Substitutions in a minibinder against a SufE family protein

An arginine on a target helix, one turn along from a leucine and a lysine, offers both a positive charge and a long aliphatic stem to a binding partner. The target is a SufE family protein from Chloroflexota, possibly a single domain of it, and the binder is a 70-residue minibinder. All structures and binding effects described here come from computation, not experiment.

Target sequence: MSDAQAPLPAPLQAIIDDFRDMSREEKLETLLEFSEQLPALPAPLRASAPLERVDECATPVDIAFELRDRQIFFHFDIPPESPTVRGFAEILRQGLNGLEPKEIVRLPNDIYYRMGLQSALSPQRLNGVHFMVVHLKLVAARGLAQLGQ

Starting binder sequence: FDELMAKIATKFRTEEEIIEELSKNLSPELVRRIVDAYENSPQRGKFSPAEHFVVLAVDEARAAEAEAAQ

This is the structural model for those sequences.
Amino acid sequence: MSDAQAPLPAPLQAIIDDFRDMSREEKLETLLEFSEQLPALPAPLRASAPLERVDECATPVDIAFELRDRQIFFHFDIPPESPTVRGFAEILRQGLNGLEPKEIVRLPNDIYYRMGLQSALSPQRLNGVHFMVVHLKLVAARGLAQLGQ
Amino acid sequence: FDELMAKIATKFRTEEEIIEELSKNLSPELVRRIVDAYENSPQRGKFSPAEHFVVLAVDEARAAEAEAAQ
Repeated sequence: MSDAQAPLPAPLQAIIDDFRDMSREEKLETLLEFSEQLPALPAPLRASAPLERVDECATPVDIAFELRDRQIFFHFDIPPESPTVRGFAEILRQGLNGLEPKEIVRLPNDIYYRMGLQSALSPQRLNGVHFMVVHLKLVAARGLAQLGQ
Repeated sequence: FDELMAKIATKFRTEEEIIEELSKNLSPELVRRIVDAYENSPQRGKFSPAEHFVVLAVDEARAAEAEAAQ
């Protein structure tokens, strides 16, 4: 087994495995279902936490995080007009929330490829979801710094 | 490796300090890759050096492992 195929966190891997088996149409429908689950960024967090903008994404994507007992919890602010990006963000939220920052930093940047989204989404959307992961890892590195004092 | 990343994230502020610590713990070839990635990163300046180097060190170590496994 190549280390290039290192396993993802189990909750995320389970979602990714489900996607790999889907047709293009099923993938898009599932992304829409996830997009409907994405909670709004909580108002107290918007007021008190710095937001990380994913500048490379054409859709406005802001990321915030909370740390509790060495666990990281992500929150996203993404407009409803962008359901595929919102759906991807909710998948990341469900798959990654509650993990330690070091587990997030270790993520591969090509999660969308492991889901088979390269055949379902436009190049613009693929670029956006790629950089969402890049920025999540940078946010997690900030969380690592806070945990290590 | 995880301990090194935690140390980089918390104890160092400058590029020079971080590169020195990486050089103490990693092969010269891997350090060169990490520094090159940092210098060429479009995210440079947006994040602190410590935040940035942690992510790049993990990414480059993963890439080097994948190349060795081929």

The binder approaches through its first and fourth helices and a loop carrying Gln43, Lys46 and Phe47. Substitutions always refer to the binder. Each design is built on and compared with the current lead, initially the starting sequence.

Design 1 combines p.Thr10Ile, p.Val55Arg and p.Asp59Glu. Thr10 rests on target Ala145 and Gly148, Val55 lies against target Lys137 and Leu138, and Asp59 forms a hydrogen bond to target Asn109 and a salt bridge to Lys137. The predicted loss is large. No reliable binding pose emerges. A long cation beside target Lys137 is a plausible liability, but the three effects cannot be separated.

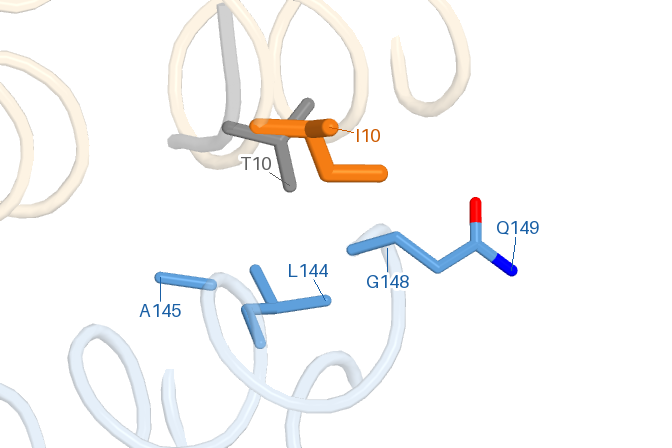
The p.Thr10Ile substitution laid onto the earlier pose near target Leu144, Ala145 and Gly148, with the old side chain gray, the new one orange and target residues blue. Each close-up shows one of several predicted models, with close polar atoms joined by dashes; a bond that most other predictions lack is treated as absent in the text.

Design 2 carries p.Asp2Ser, p.Glu51Asn and p.Ala69Gly. Asp2 pairs with target Arg106, Glu51 lies across target Ala141 and Arg142 and pairs with the latter, and Ala69 has no stable contact. This design ranks far lower. The model cannot place it with confidence, perhaps because both acidic partners of these arginines are removed together.

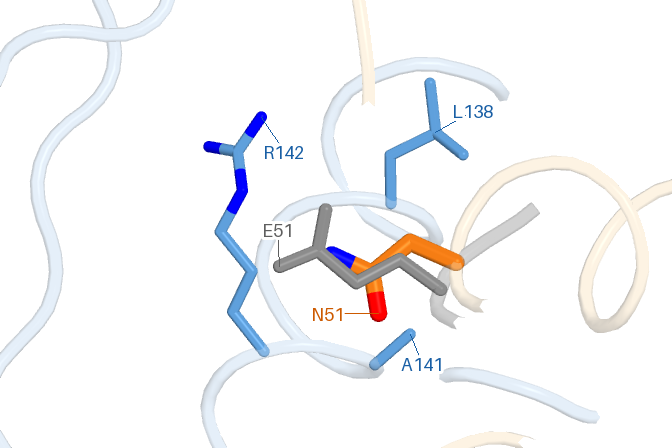
The p.Glu51Asn substitution with target Leu138, Ala141 and Arg142.

Design 3 introduces p.Phe47Gly, p.Glu51Leu and p.Glu65Gln. Phe47 sits against target Glu52, Leu138 and Arg142, Glu51 also engages Arg142, and Glu65 makes no lasting contact. The modelled interface deteriorates sharply, leaving no dependable pose. Stripping both an aromatic ring and a countercharge from target Arg142 is a likely cause.

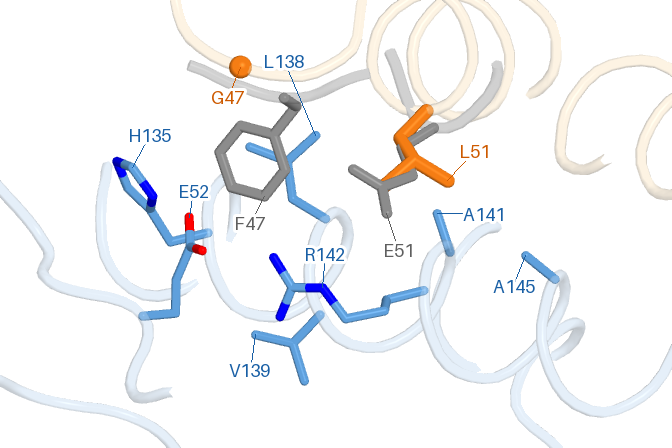
The p.Glu51Leu and p.Phe47Gly substitutions with target Glu52, Leu138, Ala141 and Arg142.

Design 4 combines p.Ala6Glu, p.Val58Tyr and p.Ala61Val. Of the original residues, only Val58 consistently touches the target, at Val105 and Arg106. The result is a predicted gain, and this design becomes the current lead. Tyr58 keeps the same partners, possibly covering them more fully, while Glu6 and Val61 make no stable contact. Elsewhere, binder Gln43 reaches target His135, binder Lys46 adds a backbone hydrogen bond to target Arg142, and binder Thr10 leaves target Ala145. No single substitution can be credited.

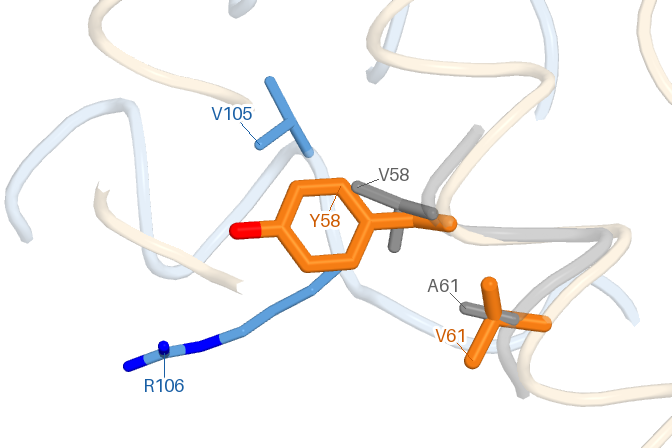
The p.Val58Tyr and p.Ala61Val substitutions with target Val105 and Arg106.

In design 5, p.Gln43Phe replaces a loop residue that hydrogen bonds to target Glu56 and touches His135 and Leu138. The ranking is essentially unchanged, and the current lead stands. The ring contacts target Glu56, Phe131, Val134, His135 and Leu138, while binder His52 loses contact with Leu138. Broader nonpolar packing may simply offset the lost hydrogen bond.

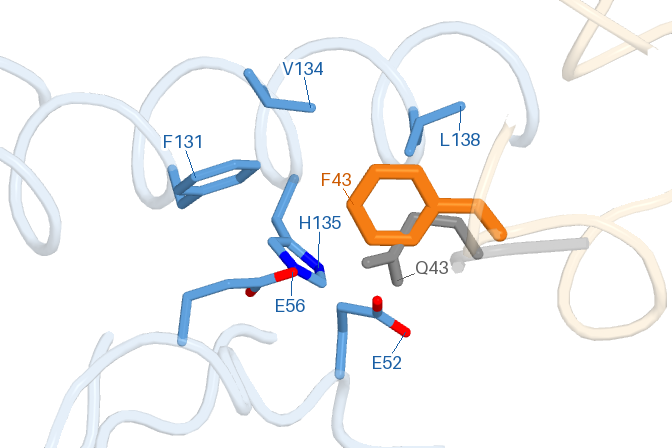
The p.Gln43Phe substitution with target Glu56, Phe131, Val134, His135 and Leu138.

Design 6 carries p.Asp2Glu, p.Gln43Met and p.Phe47Met, altering the partners of target Arg106, of Glu56, His135 and Leu138, and of Glu52, Leu138 and Arg142, respectively. It is inferior by the score. Glu2 pairs with target Lys102 and Arg106 but nears the like-charged Asp3, and Met43 lies on target Phe131, Val134 and His135. Met47 retains only target Leu138, and binder Lys46 loses its bonds to target Glu52 and Arg53. A less secure loop may outweigh the added salt bridge.

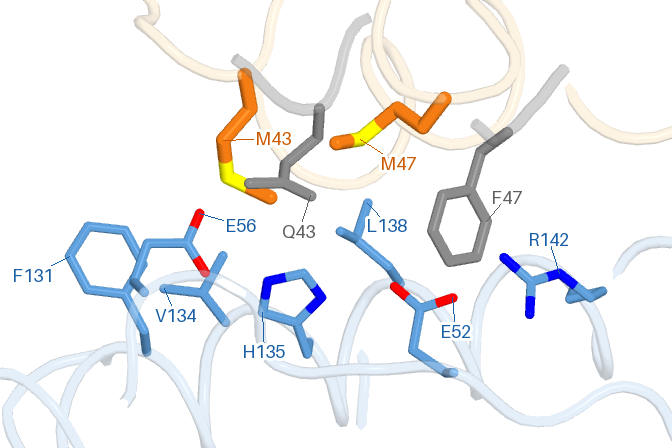
The p.Gln43Met and p.Phe47Met substitutions with target Glu52, Glu56, Phe131, Leu138 and Arg142.

Design 7 makes only p.Phe47Leu, at the ring spanning target Glu52, Leu138 and Arg142. It is predicted to weaken binding greatly, and no trustworthy pose remains. Because leucine is also hydrophobic, the site probably needs the reach and flat face of phenylalanine.

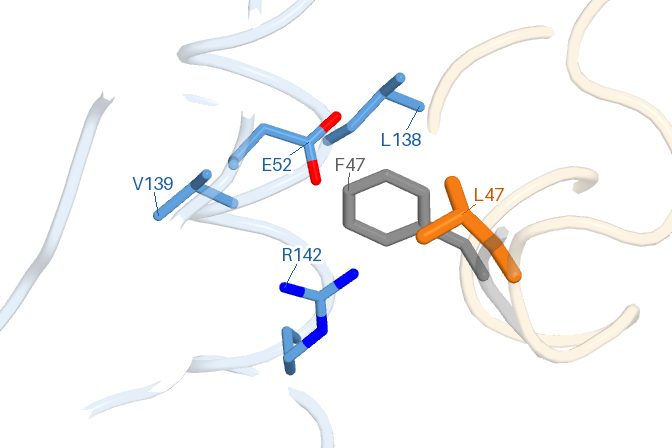
The p.Phe47Leu substitution with target Glu52, Leu138, Val139 and Arg142.

Design 8 makes only p.Glu51Met, at the residue that touches target Ala141 and forms a salt bridge with Arg142. It ranks much lower. Methionine still lies against both residues, but the salt bridge is gone, and binder Lys46 loses its bonds to target Glu52, Arg53 and Arg142. The carboxylate therefore appears to matter beyond filling space, perhaps by also steadying the neighbouring loop.

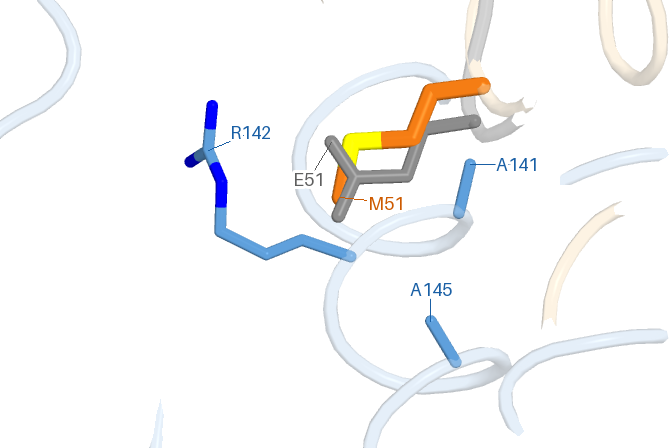
The p.Glu51Met substitution with target Ala141, Arg142 and Ala145.

Design 9 pairs p.Val55Phe with p.Arg62Gln. Val55 contacts target Lys137 and Leu138. Arg62 hydrogen bonds to the backbone of target Arg106 and Leu107 and rests on Pro108, despite the nearby positive charge of Lys137. A large predicted loss follows. Phe55 adds target Val134, but Gln62 keeps only the Arg106 bond, and binder Gln43, Lys46 and His52 each lose a contact. Crowding at position 55 and weaker backbone recognition at 62 could both contribute.

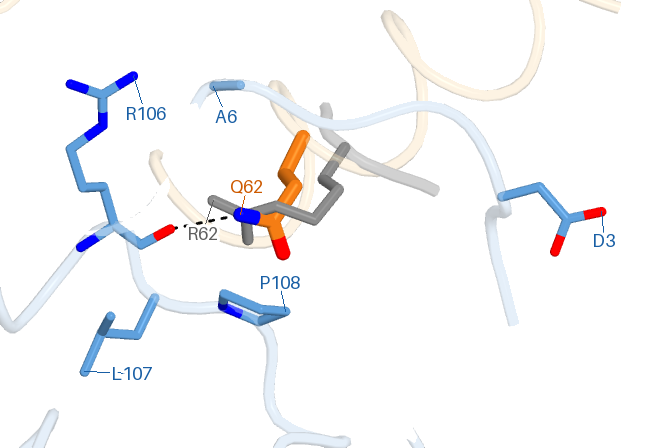
The p.Arg62Gln substitution with target Arg106, Leu107 and Pro108.

In design 10, p.Phe1Met changes the first binder residue, which has no persistent target contact. The modelled interface improves, making this the current lead. The new methionine forms a backbone-to-backbone hydrogen bond with target Met1 and touches Ser2, while binder Asp2 and Val61 meet target Asp3 and Ala4, respectively. The target's amino terminus seems to settle against the binder, although a backbone bond does not explain a preference for methionine.

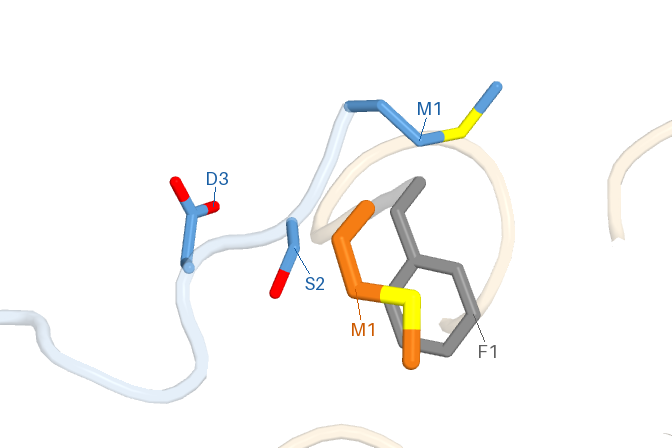
The p.Phe1Met substitution with target Met1, Ser2 and Asp3.

Design 11 combines p.Thr14Ser, at a loop position without stable target contact, and p.Val55Leu, against target Lys137 and Leu138. It is markedly inferior by the score. Ser14 remains uninvolved and Leu55 keeps both partners, but binder His52 loses target Leu138 and binder Arg62 loses a bond to the backbone of target Ala4. The fit at position 55 may be tight, though an effect of Ser14 on the fold is not excluded.

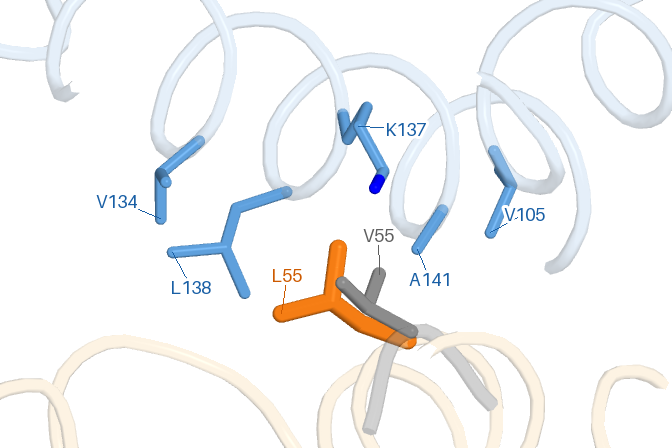
The p.Val55Leu substitution with target Val134, Lys137, Leu138 and Ala141.

Design 12 introduces p.Asp2Asn, p.Thr10Leu and p.Arg62Tyr. Asp2 contacts target Asp3 and pairs with Arg106, Thr10 rests on target Gly148, and Arg62 binds the backbone of target Ala4, Arg106 and Leu107. The design ranks lower. Asn2 merely grazes target Arg106, and Leu10 only brushes target Leu144 and Gly148. Tyr62 lies against target Ala4, Gln5, Arg106 and Pro108 but drops the Leu107 bond. The added packing apparently does not repay the lost polar contacts.

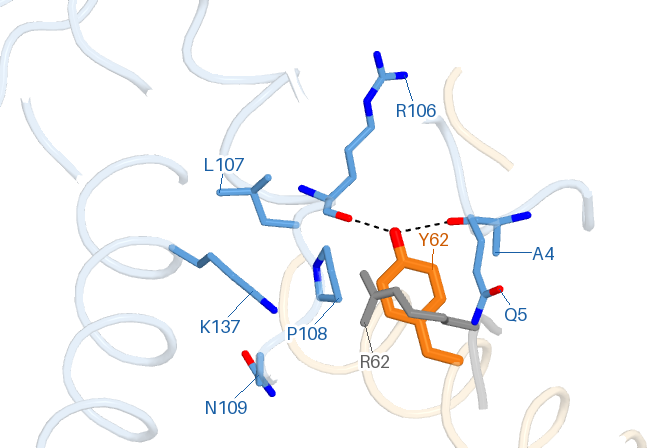
The p.Arg62Tyr substitution with target Ala4, Gln5, Arg106, Leu107 and Pro108.

Design 13 carries p.Asp2Met and p.Glu6Tyr. Asp2 pairs with target Arg106 while lying near the acidic Asp3, and Glu6 lightly contacts target Lys102 and Leu144. There is no appreciable predicted change, so the current lead is retained. Met2 touches target Asp3 and Lys102, Tyr6 rests on target Leu144, and binder Tyr58 gains a hydrogen bond to Asp3. New contacts and relief of repulsion may balance the missing salt bridge.

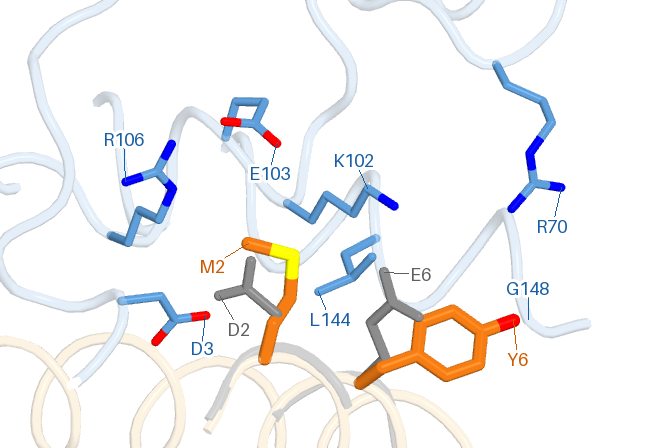
The p.Asp2Met and p.Glu6Tyr substitutions with target Asp3, Lys102, Arg106 and Leu144.

Design 14 pairs p.Phe47Met, against target Glu52, Leu138 and Arg142, with p.Glu65Tyr, at a residue now hydrogen bonded to target Ser2. The modelled interface deteriorates severely. Tyr65 scarcely reaches target Ala4. Met47 again contacts only target Leu138, and binder Lys46 again loses its salt bridge to target Glu52, suggesting that the ring helps position the loop.

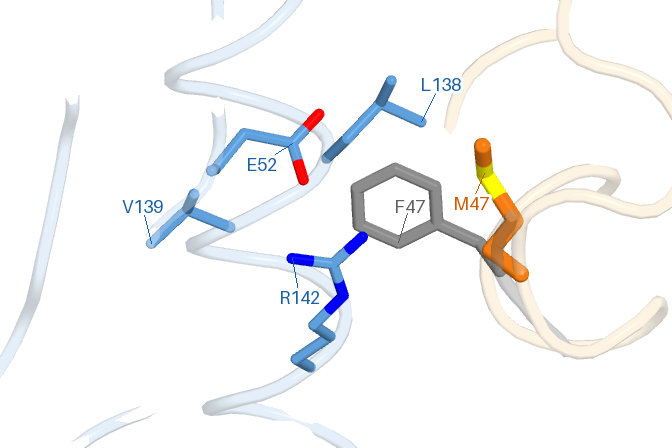
The p.Phe47Met substitution with target Glu52, Leu138, Val139 and Arg142.

Design 15 combines p.Leu26Phe, at a loop position with no regular target contact, and p.His52Val, at a residue lying on target Leu138. It is superior by the score and becomes the current lead. Phe26 makes no stable target contact, and Val52 only skims Leu138. These contacts do not explain the gain, which might arise within the binder's own fold.

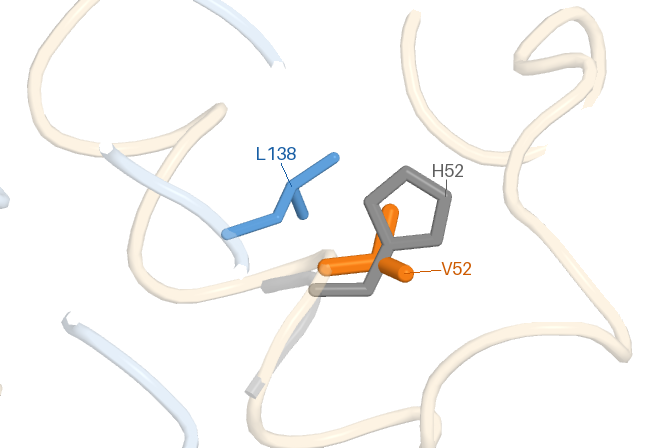
The p.His52Val substitution with target Leu138.

Design 16 introduces p.Glu6Lys, p.Gln43Leu and p.Arg62Phe. Glu6 now pairs with target Lys102 and touches Leu144, Gln43 bonds to target Glu56 and touches Leu138, and Arg62 binds the backbone of target Arg106 and Leu107. The combination is predicted to weaken binding. Lys6 sits near the like-charged target Arg70, Leu43 keeps only target Leu138, and Phe62 touches target Gln5 and Arg106 without hydrogen bonding. Each substitution removes a polar interaction, and their costs may accumulate.

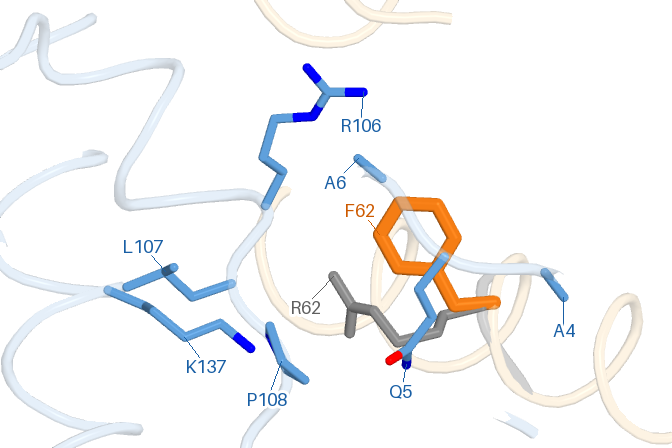
The p.Arg62Phe substitution with target Gln5, Arg106, Leu107 and Pro108.

Design 17 carries p.Phe47Thr and p.Val55Ala. Both original residues cover target Leu138, with Phe47 also touching Glu52 and Arg142 and Val55 touching Lys137. The design ranks far lower. Thr47 hardly reaches Leu138 and Arg142, while Ala55 retains its partners and adds a backbone hydrogen bond to Lys137. Binder Glu6 and Lys46 lose salt bridges. Binder Val54 gains packing, but the smaller side chains probably leave the central patch underfilled.

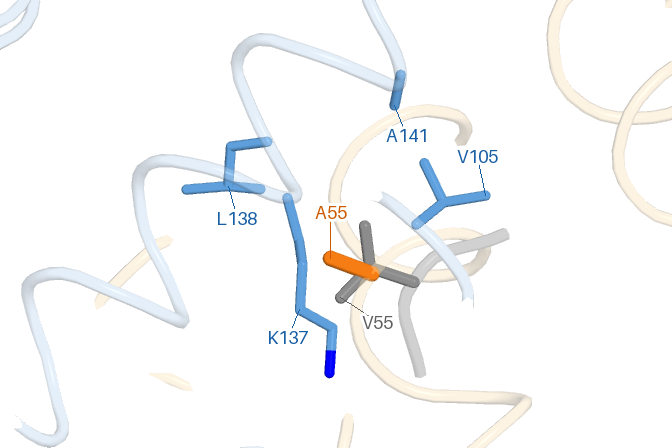
The p.Val55Ala substitution with target Val105, Lys137, Leu138 and Ala141.

Design 18 combines p.Phe47Leu and p.Val55Glu, on either side of target Leu138, with p.Tyr58Trp, against target Val105 and Arg106. The predicted loss is large, and no credible pose is found. Leu47 alone had this effect in design 7, so little can be inferred about the other substitutions.

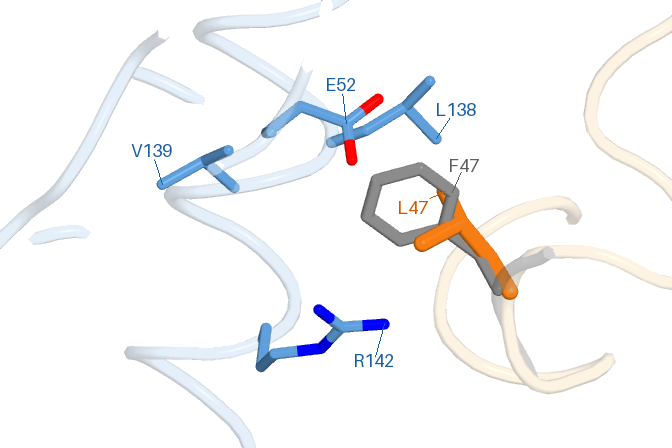
The p.Phe47Leu substitution laid onto the earlier pose with target Glu52, Leu138, Val139 and Arg142.

The best overall is design 15, which carries p.Phe1Met, p.Ala6Glu, p.Leu26Phe, p.His52Val, p.Val58Tyr and p.Ala61Val. It ranks far above the starting binder, and its interface is predicted with confidence, although the contacts of Met1 with the target's amino terminus no longer feature in it.

Final binder sequence: MDELMEKIATKFRTEEEIIEELSKNFSPELVRRIVDAYENSPQRGKFSPAEVFVVLAYDEVRAAEAEAAQ

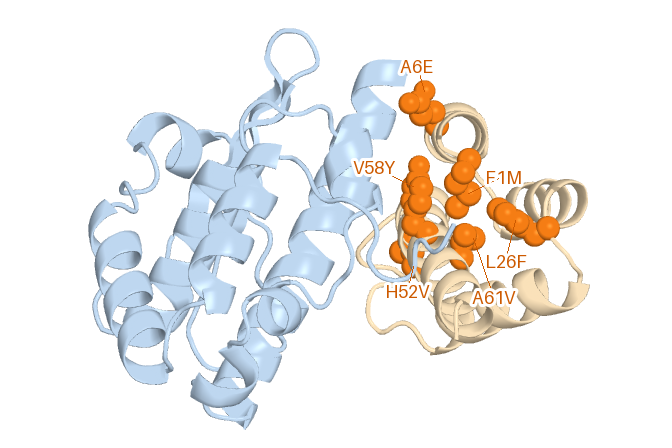
The final complex, with the target pale blue, the binder pale orange and side chains that differ from the start as orange spheres.

The predictions favor a binder that covers target Leu138 and Arg142 with phenylalanine at position 47 and pairs Arg142 with glutamate at 51, the two preferences supported by single substitutions. They also favor a compact valine at 55 and an arginine at 62 that hydrogen bonds to the backbone of target Arg106 and Leu107, although these positions were varied only in combination. Around this core, the best model places binder Lys46 against target Glu52 and Asp55, binder Tyr58 over target Val105 and Arg106, and binder Asp2, Glu6 and Asp59 opposite target Arg106, Lys102 and Lys137, respectively. Position 43 tolerates phenylalanine, and positions 2 and 6 can jointly trade charge for packing, in both cases without predicted gain. The changes to avoid, by these predictions, are losing the ring at 47, neutralizing 51, resizing or charging 55, and giving up the backbone hydrogen bonds made by 62.